# Shaping a minibinder against a DUF4142 domain protein

A leucine lay at the center of the site, on a helix with alanines beside it and a pair of lysines one turn along. It belonged to the target, a DUF4142 domain-containing protein from Chitinophaga sp.

Target sequence: MKKVTGFFALCTACILLSWTDIPFISGHQAQADRAFVMKAARGNLAEIAAGKIAASKAASPDVRDFGQMMVADHTLALKKLDSIVRKNNGAALPTEPDAKHQKKAQELEALSDKQFDAAYIDAQIKDHKETIALFEKESSGGQDPALKSYAIETLPQLRTHLMRIQAIASASGTAGQ

Starting minibinder, 69 residues: SAELRVRVREELLLTVDVDASYERAQRLAYRLMRVLEGLSDERARELKAAVEAAEGDPDAQERIVEAFA

Backbone model:
């Protein structure tokens, strides 16, 4: 029984040290929040890169217009994320998509006009469903209030993107999924 | 050219203030895209220069974009 008392004394010393670190640890270093930041930043960069290709290369005017929307919306979303991270004294965000997404963009750029539209539409549907799930997870389970607010505020935009690209898919007659 | 339009659009979007009001930033971005789409290449370059010069001043940027509308 007296060994338990010594154990509590060590816990008291940890409490005294934690008062100086709590704001920096609890607000900015949650593992889930850092994973969200990196995935959201790379996702925005990937959507910007693919959107630029679609805006210039897509055969359908609706797909070109969607590509322009991806460039605009994801550029602003990336700027907002960067602003939040800078205010939290976080690490700089990546400036380019990762190698996987760069290769995907190159593969899309190599396609013919009609093959491009179909591949881009399918990729956009898949990618936005995954991104919505990522942002839903942060909105409900995140620790950083600013990142949670960012996820909550961005979700309607992401859902609008998904609805738009699904409507484009339906209008093009791609019912074979 | 379509490639020129995409580059100009991206560069102008980088000047838009997203901190004060994200909704205002989105409205400016969409309006800028609409106006830019209707311009000749020469006018697009003029719009780009004017909007970039007004970086940090959303009121001025909005007035500039409407002047080119």
């Amino acid at each position: 029984m007296k060994k338990v008392t010594g154990f509590f004394a060590l816990c008291t010393a940890c409490i005294l040290l934690s008062w100086t670190d709590i704001p920096f640890i609890s607000g900015h270093q949650a593992q889930a929040d850092r994973a969200f930041v990196m995935k959201a930043a790379r996702g925005n960069l990937a959507e910007i890169a693919a959107g630029k290709i679609a805006a210039s290369k897509a055969a359908s005017p609706d797909v070109r217009d969607f590509g322009q929307m991806m460039v605009a919306d994801h550029t602003l979303a990336l700027k907002k994320l960067d602003s939040i991270v800078r205010k939290n004294n976080g690490a700089a965000l990546p400036t380019e998509p990762d190698a996987k997404h760069q290769k995907k963009a190159q593969e899309l750029e190599a396609l013919s006009d009609k093959q491009f539209d179909a591949a881009y539409i399918d990729a956009q549907i898949k990618d936005h469903k995954e991104t919505i799930a990522l942002f839903e997870k942060e909105s409900s389970g995140g620790q950083d209030p600013a990142l949670k607010s960012y996820a909550i505020e961005t979700l309607p935009q992401l859902r609008t993107h998904l609805m738009r690209i699904q409507a484009i898919a339906s209008a093009s007659g791609t019912a074979g999924q | 050219s379509a490639e020129l339009r995409v580059r100009v659009r991206e560069e102008l979007l980088l000047t838009v203030d997203v901190d004060a009001s994200y909704e205002r930033a989105q409205r400016l971005a969409y309006r800028l895209m609409r106006v830019l789409e209707g311009l000749s290449d020469e006018r697009a370059r003029e719009l780009k220069a004017a909007v970039e010069a007004a970086e940090g001043d959303p009121d001025a940027q909005e007035r500039i974009v409407e002047a080119f509308a």

All structures and binding changes described here were computed rather than measured.

The binder initially laid its first helix against target Lys52, Val71, Ala72 and Thr75. Its loop crossed target Leu76, Lys79 and Lys80, and its second helix returned past Leu76 toward Gln68. Each trial mutated the best design so far and was compared with it.

## The loop and its flanking helices

The predicted verdict on D19L was greatly reduced binding. Asp19, in the binder's loop, had hydrogen-bonded to target Ser83, and with leucine there the binder could not be placed reliably. A hydrophobic side chain probably suited this polar, lysine-rich patch poorly.

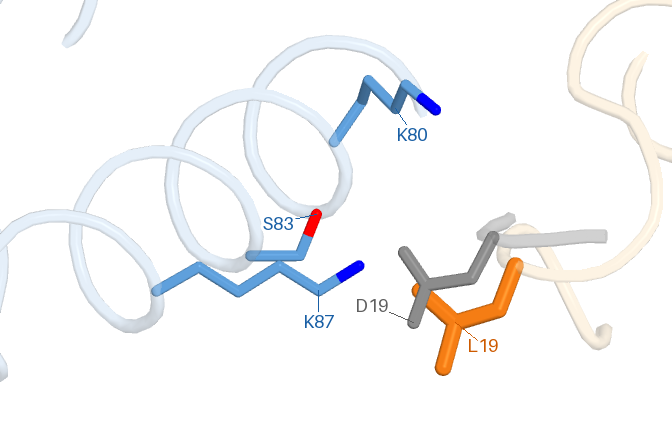
D19L, with the old side chain in gray, the new one in orange, and target Lys80, Ser83 and Lys87 in blue. The close-ups each come from a single predicted structure, whose polar contacts are dashed; the discussion ignores those that don't recur across predictions.

R5K+L13A+S21D was modelled as a strongly affinity-enhancing change and was carried forward. In the binder's first helix, Leu13 had touched target Val71, Ala72 and Thr75, whereas Ala13 met only Thr75. Binder Val6 now reached target Val71, Leu14 reached Thr75, and Arg9 hydrogen-bonded to Gln68, although the second helix lost contacts with target Ala72 and Ala77. Binder positions 5 and 21 made no lasting contact before or after. The smaller alanine may have let the helix settle closer, but no mutation was tested alone.

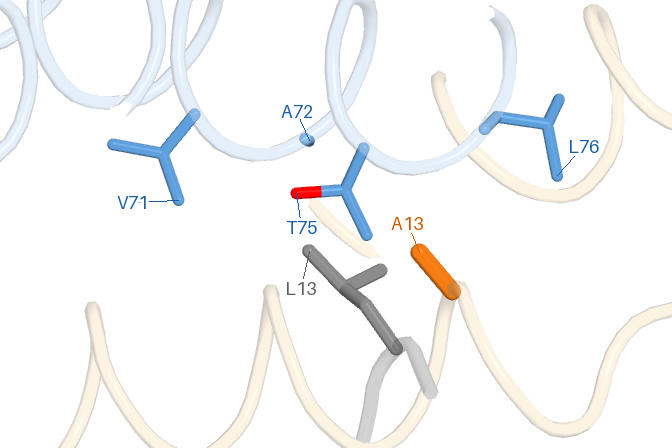
L13A beside target Val71, Ala72, Thr75 and Leu76.

For V18P, predicted binding deteriorated sharply. Proline kept this loop position against target Leu76, Lys79 and Lys80, but the backbone hydrogen bond to Lys80 disappeared. Its ring restricts the backbone and may have held the loop at an awkward angle in this setting.

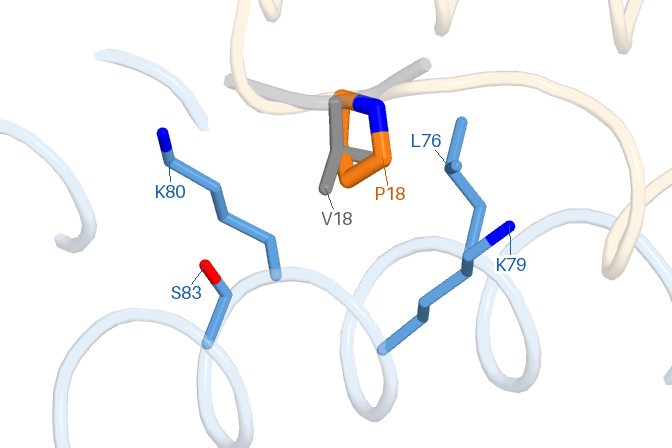
V18P beside target Leu76, Lys79, Lys80 and Ser83.

The computed outcome of V18P+A29N was a large improvement, and both mutations were kept. In the binder's second helix, Ala29 had only grazed target Leu76. Asn29 rested against it and hydrogen-bonded to the backbone of target Ala72. Binder Pro18 and Gln26 lost contact with Leu76, but this time the loop retained its bond to target Lys80. Comparison with V18P alone credited the rescue to Asn29, perhaps as an anchor for the helix. Whether proline itself helped remained unknown.

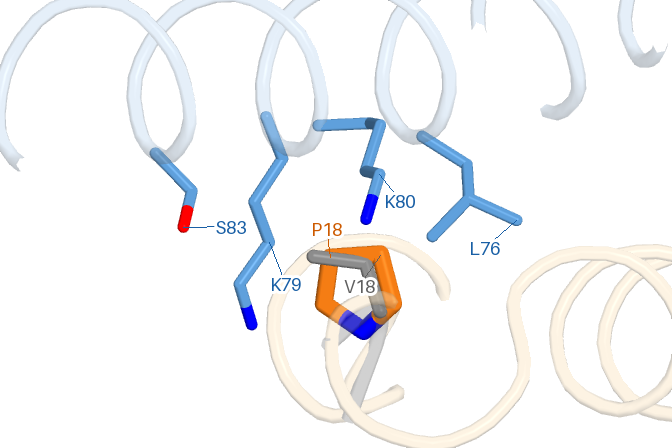
V18P in the double mutant, with target Leu76, Lys79, Lys80 and Ser83.

The predicted effect of P18E on binding was highly unfavorable. Glutamate preserved the loop's packing and its backbone bond to target Lys80, and even added a salt bridge to Lys79. The contacts did not explain the loss, though the loop may have missed proline's rigidity.

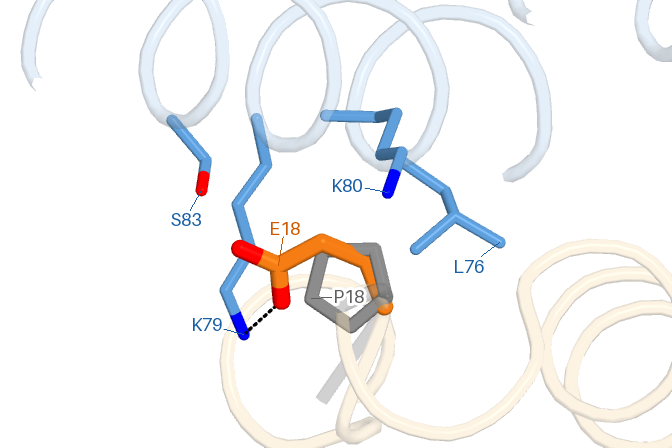
P18E among target Leu76, Lys79, Lys80 and Ser83.

L14F was a large loss for modelled binding. At the end of the binder's first helix, phenylalanine kept the backbone hydrogen bond to target Lys79 but gave up leucine's contact with Thr75. The flat ring probably fitted that surface less well than a branched chain.

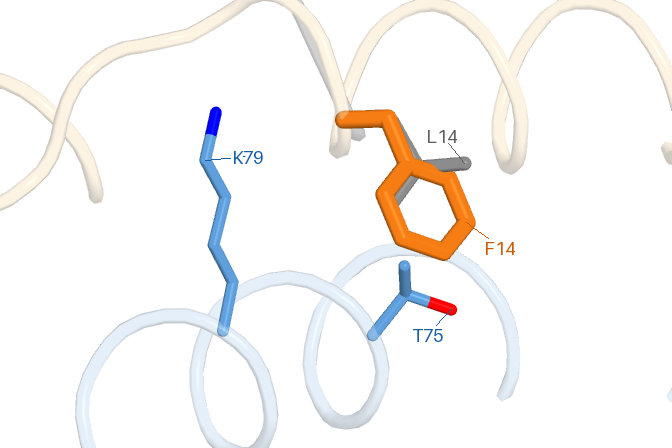
L14F next to target Thr75 and Lys79.

## The start of the second helix

The verdict on Y22N was much weaker predicted binding. Binder Tyr22 had bridged two target helices, touching Leu76 and Lys80 on one and Tyr150 and Glu153 on the other. The variant had no dependable placement, suggesting that asparagine was too small and polar to replace the ring.

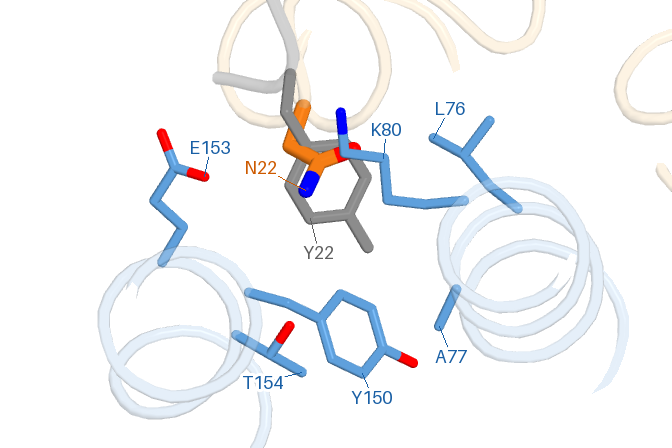
Y22N laid onto the earlier design's pose, with target Leu76, Lys80, Tyr150 and Glu153.

E3Y+A25P+Q26H was computed to be a strongly affinity-reducing change. Binder Glu3 and Ala25 had brushed target Ser56 and Leu76, respectively, while Gln26 had hydrogen-bonded to the backbone of target Glu153. The new complex was too uncertain to assign contacts. Proline may have disturbed the second helix, but its effect could not be separated from the others.

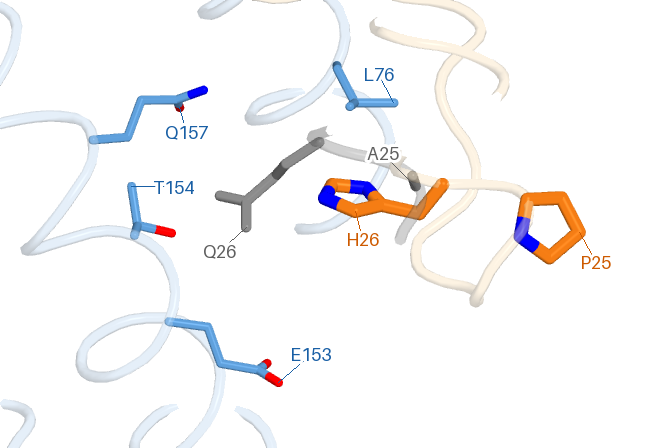
A25P+Q26H laid onto the earlier design's pose, with target Leu76, Glu153, Thr154 and Gln157.

## Around target Gln68 and Ala72

With R9S, predicted binding improved, and the mutation joined the best design so far. Serine kept the first helix's hydrogen bond to target Gln68 while shedding arginine's packing against Gln68 and Ala72. Binder Met33 took up those contacts, so the shorter side chain may have made room for the second helix.

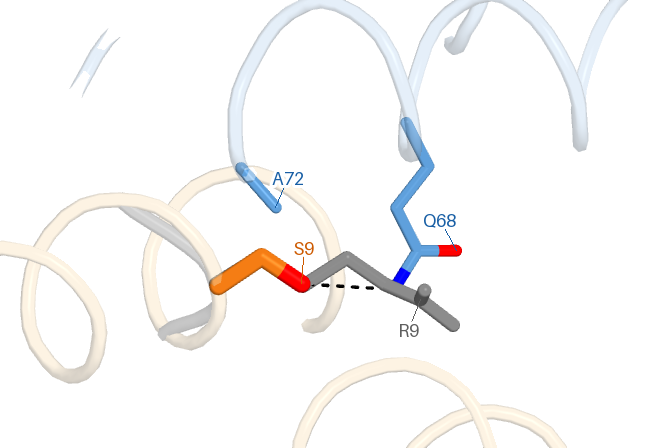
R9S facing target Gln68 and Ala72.

The outcome of A2Y+N29Q was a loss in expected binding. Binder Ala2 had skimmed target Ala55, whereas Tyr2 leaned on Arg64. Binder Gln29 kept the bond to target Ala72 and added packing there, but binder Val6 lost target Lys52. Either larger side chain could have shifted the fit.

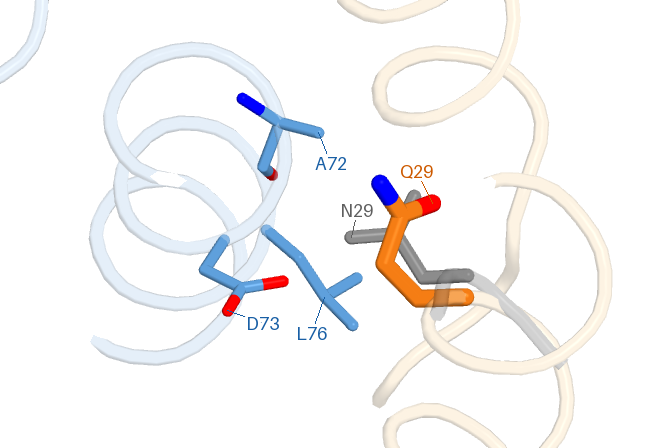
N29Q beside target Ala72, Asp73 and Leu76.

The computed effect of E37D on binding was essentially null. Glu37, in the binder's second helix, had sat near the similarly negative target Asp65. Aspartate hydrogen-bonded to target Gln68, while binder Met33 slipped off target Ala72. These changes may have cancelled, and Glu37 stayed.

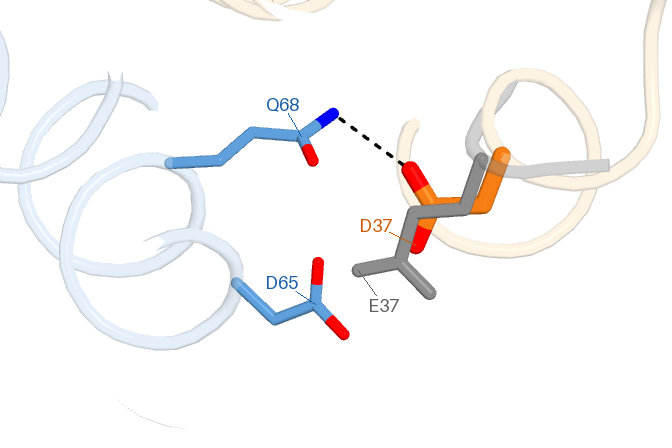
E37D near target Asp65 and Gln68.

## The loop against the lysines

L14W+P18D+Y22L was a heavy loss for predicted binding. Binder Trp14 added packing against target Lys79, and Asp18 formed a salt bridge with it. However, binder Leu22 lost the tyrosine's contacts with target Lys80 and Tyr150 while gaining Thr154. Binder Asp19 also lost its links to target Lys80 and Ser83, and Gln26 its bond to Glu153. The new contacts apparently could not replace the old, though no single mutation could be blamed.

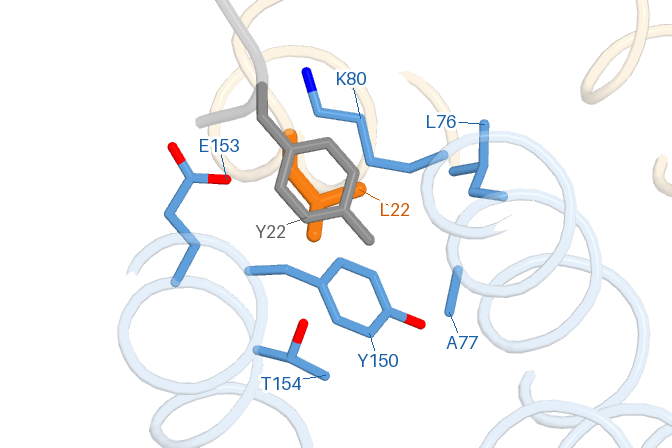
Y22L with target Leu76, Lys80, Tyr150, Glu153 and Thr154.

The modelled verdict on P18L+D19L was greatly reduced binding. Binder Leu18 gained contact with target Leu76 but lost the backbone bond to Lys80. Binder Asp19 had held salt bridges to target Lys80 and Lys87 and a hydrogen bond to Ser83, and Leu19 replaced none of them. This echoed D19L alone, although both mutations may have contributed.

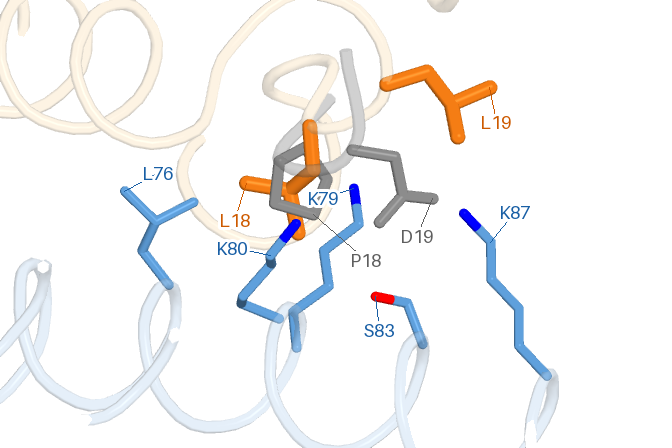
P18L+D19L along target Leu76, Lys79, Lys80, Ser83 and Lys87.

## The helices near target Lys52 and Gln68

V6I was predicted to be roughly affinity-neutral and was not kept. In the binder's first helix, Val6 had touched target Lys52, Ala55, Gln68 and Val71. Isoleucine exchanged the latter two for Ser56, apparently an even trade between similar branched side chains.

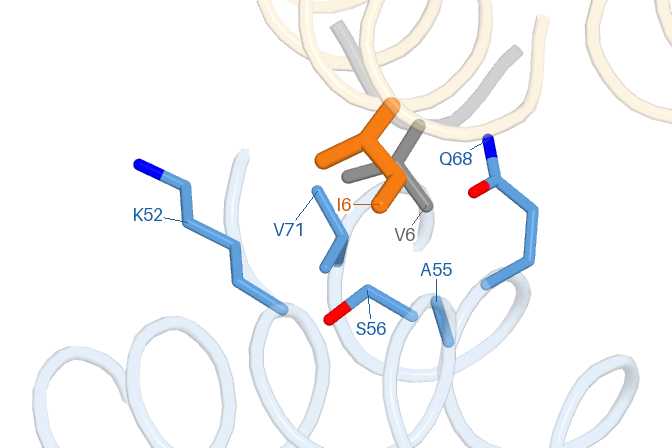
V6I among target Lys52, Ala55, Ser56, Gln68 and Val71.

For S9F+L14Q+E37Q, computed binding deteriorated. Binder Phe9 lost serine's hydrogen bond to target Gln68 and offered little packing in return, and Val6 also lost touch with Gln68. Binder Gln14 kept leucine's contacts, while Gln37 only brushed target Asp65 and Gln68. A looser fit around Gln68 was a plausible cause, but the mutations were not separated.

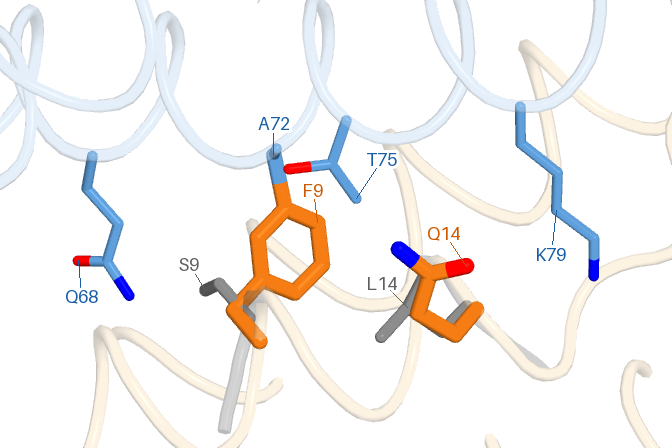
S9F+L14Q beside target Gln68, Ala72, Thr75 and Lys79.

The outcome of E37A was no real change in predicted binding, so Glu37 remained. Alanine removed the binder's negative charge near target Asp65 and scarcely reached Gln68. As with E37D, the result suggested that this repulsion cost little.

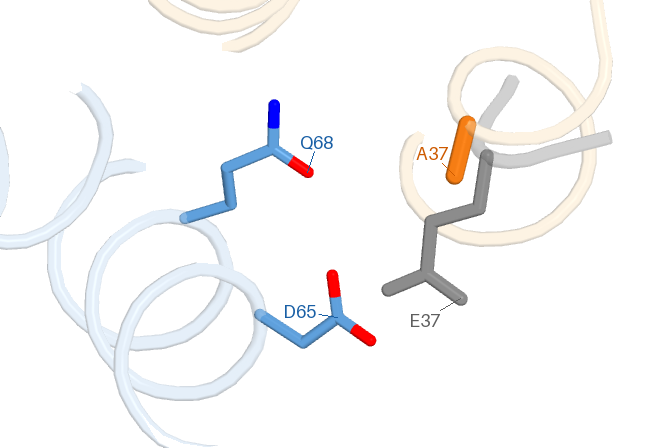
E37A near target Asp65 and Gln68.

The modelled effect of K5I on binding was negligible, and it was not adopted. Both side chains at this first-helix position only grazed target Gln68. Binder Val6 lost target Lys52 and Ser9 lost its bond to Gln68, suggesting that neither contact was indispensable.

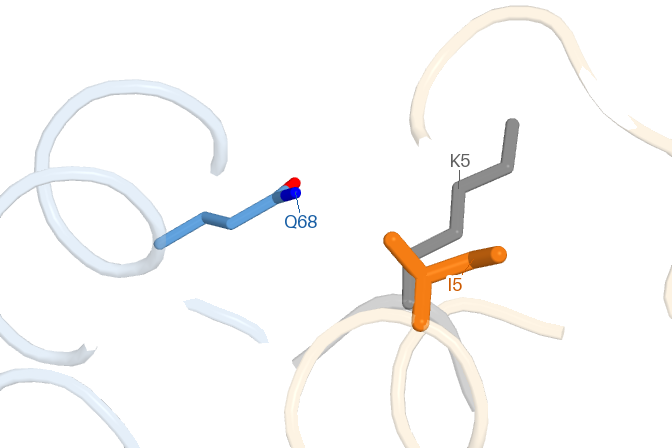
K5I next to target Gln68.

## The whole interface

The best design overall carried R5K+R9S+L13A+V18P+S21D+A29N. Its interface was confidently modelled, and its predicted binding was far better than that of the start.

Final sequence: SAELKVRVSEELALTVDPDADYERAQRLNYRLMRVLEGLSDERARELKAAVEAAEGDPDAQERIVEAFA

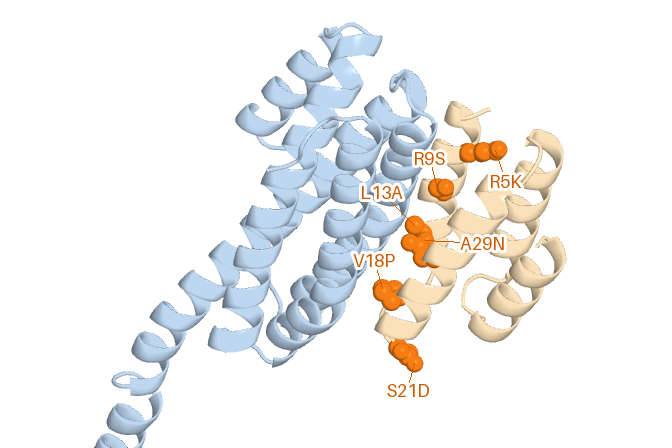
The final complex, with the target in pale blue, the binder in pale orange, and side chains that differ from the start as orange spheres.

The predictions favored a binder that surrounded target Leu76 and secured itself with polar contacts on either side. In the second helix, that meant an aromatic Tyr22 spanning two target helices and a compact amide, Asn29, bonded to the backbone of target Ala72. In the loop, it meant an acidic Asp19 facing target Lys80, Ser83 and Lys87, alongside backbone bonds from binder positions 14, 16 and 18 to target Lys79 and Lys80. Pro18 was favored only in the company of Asn29.

Along the binder's first helix, the predictions favored a small Ser9, leucine over phenylalanine at position 14 and, less certainly, a small Ala13. Binder positions 5, 6 and 37 tolerated the single mutations tried. The changes to avoid were a hydrophobic residue at position 19, loss of the ring at position 22 and, probably, proline within the second helix. An acid at position 18 was also disfavored, even though it formed a salt bridge with the target.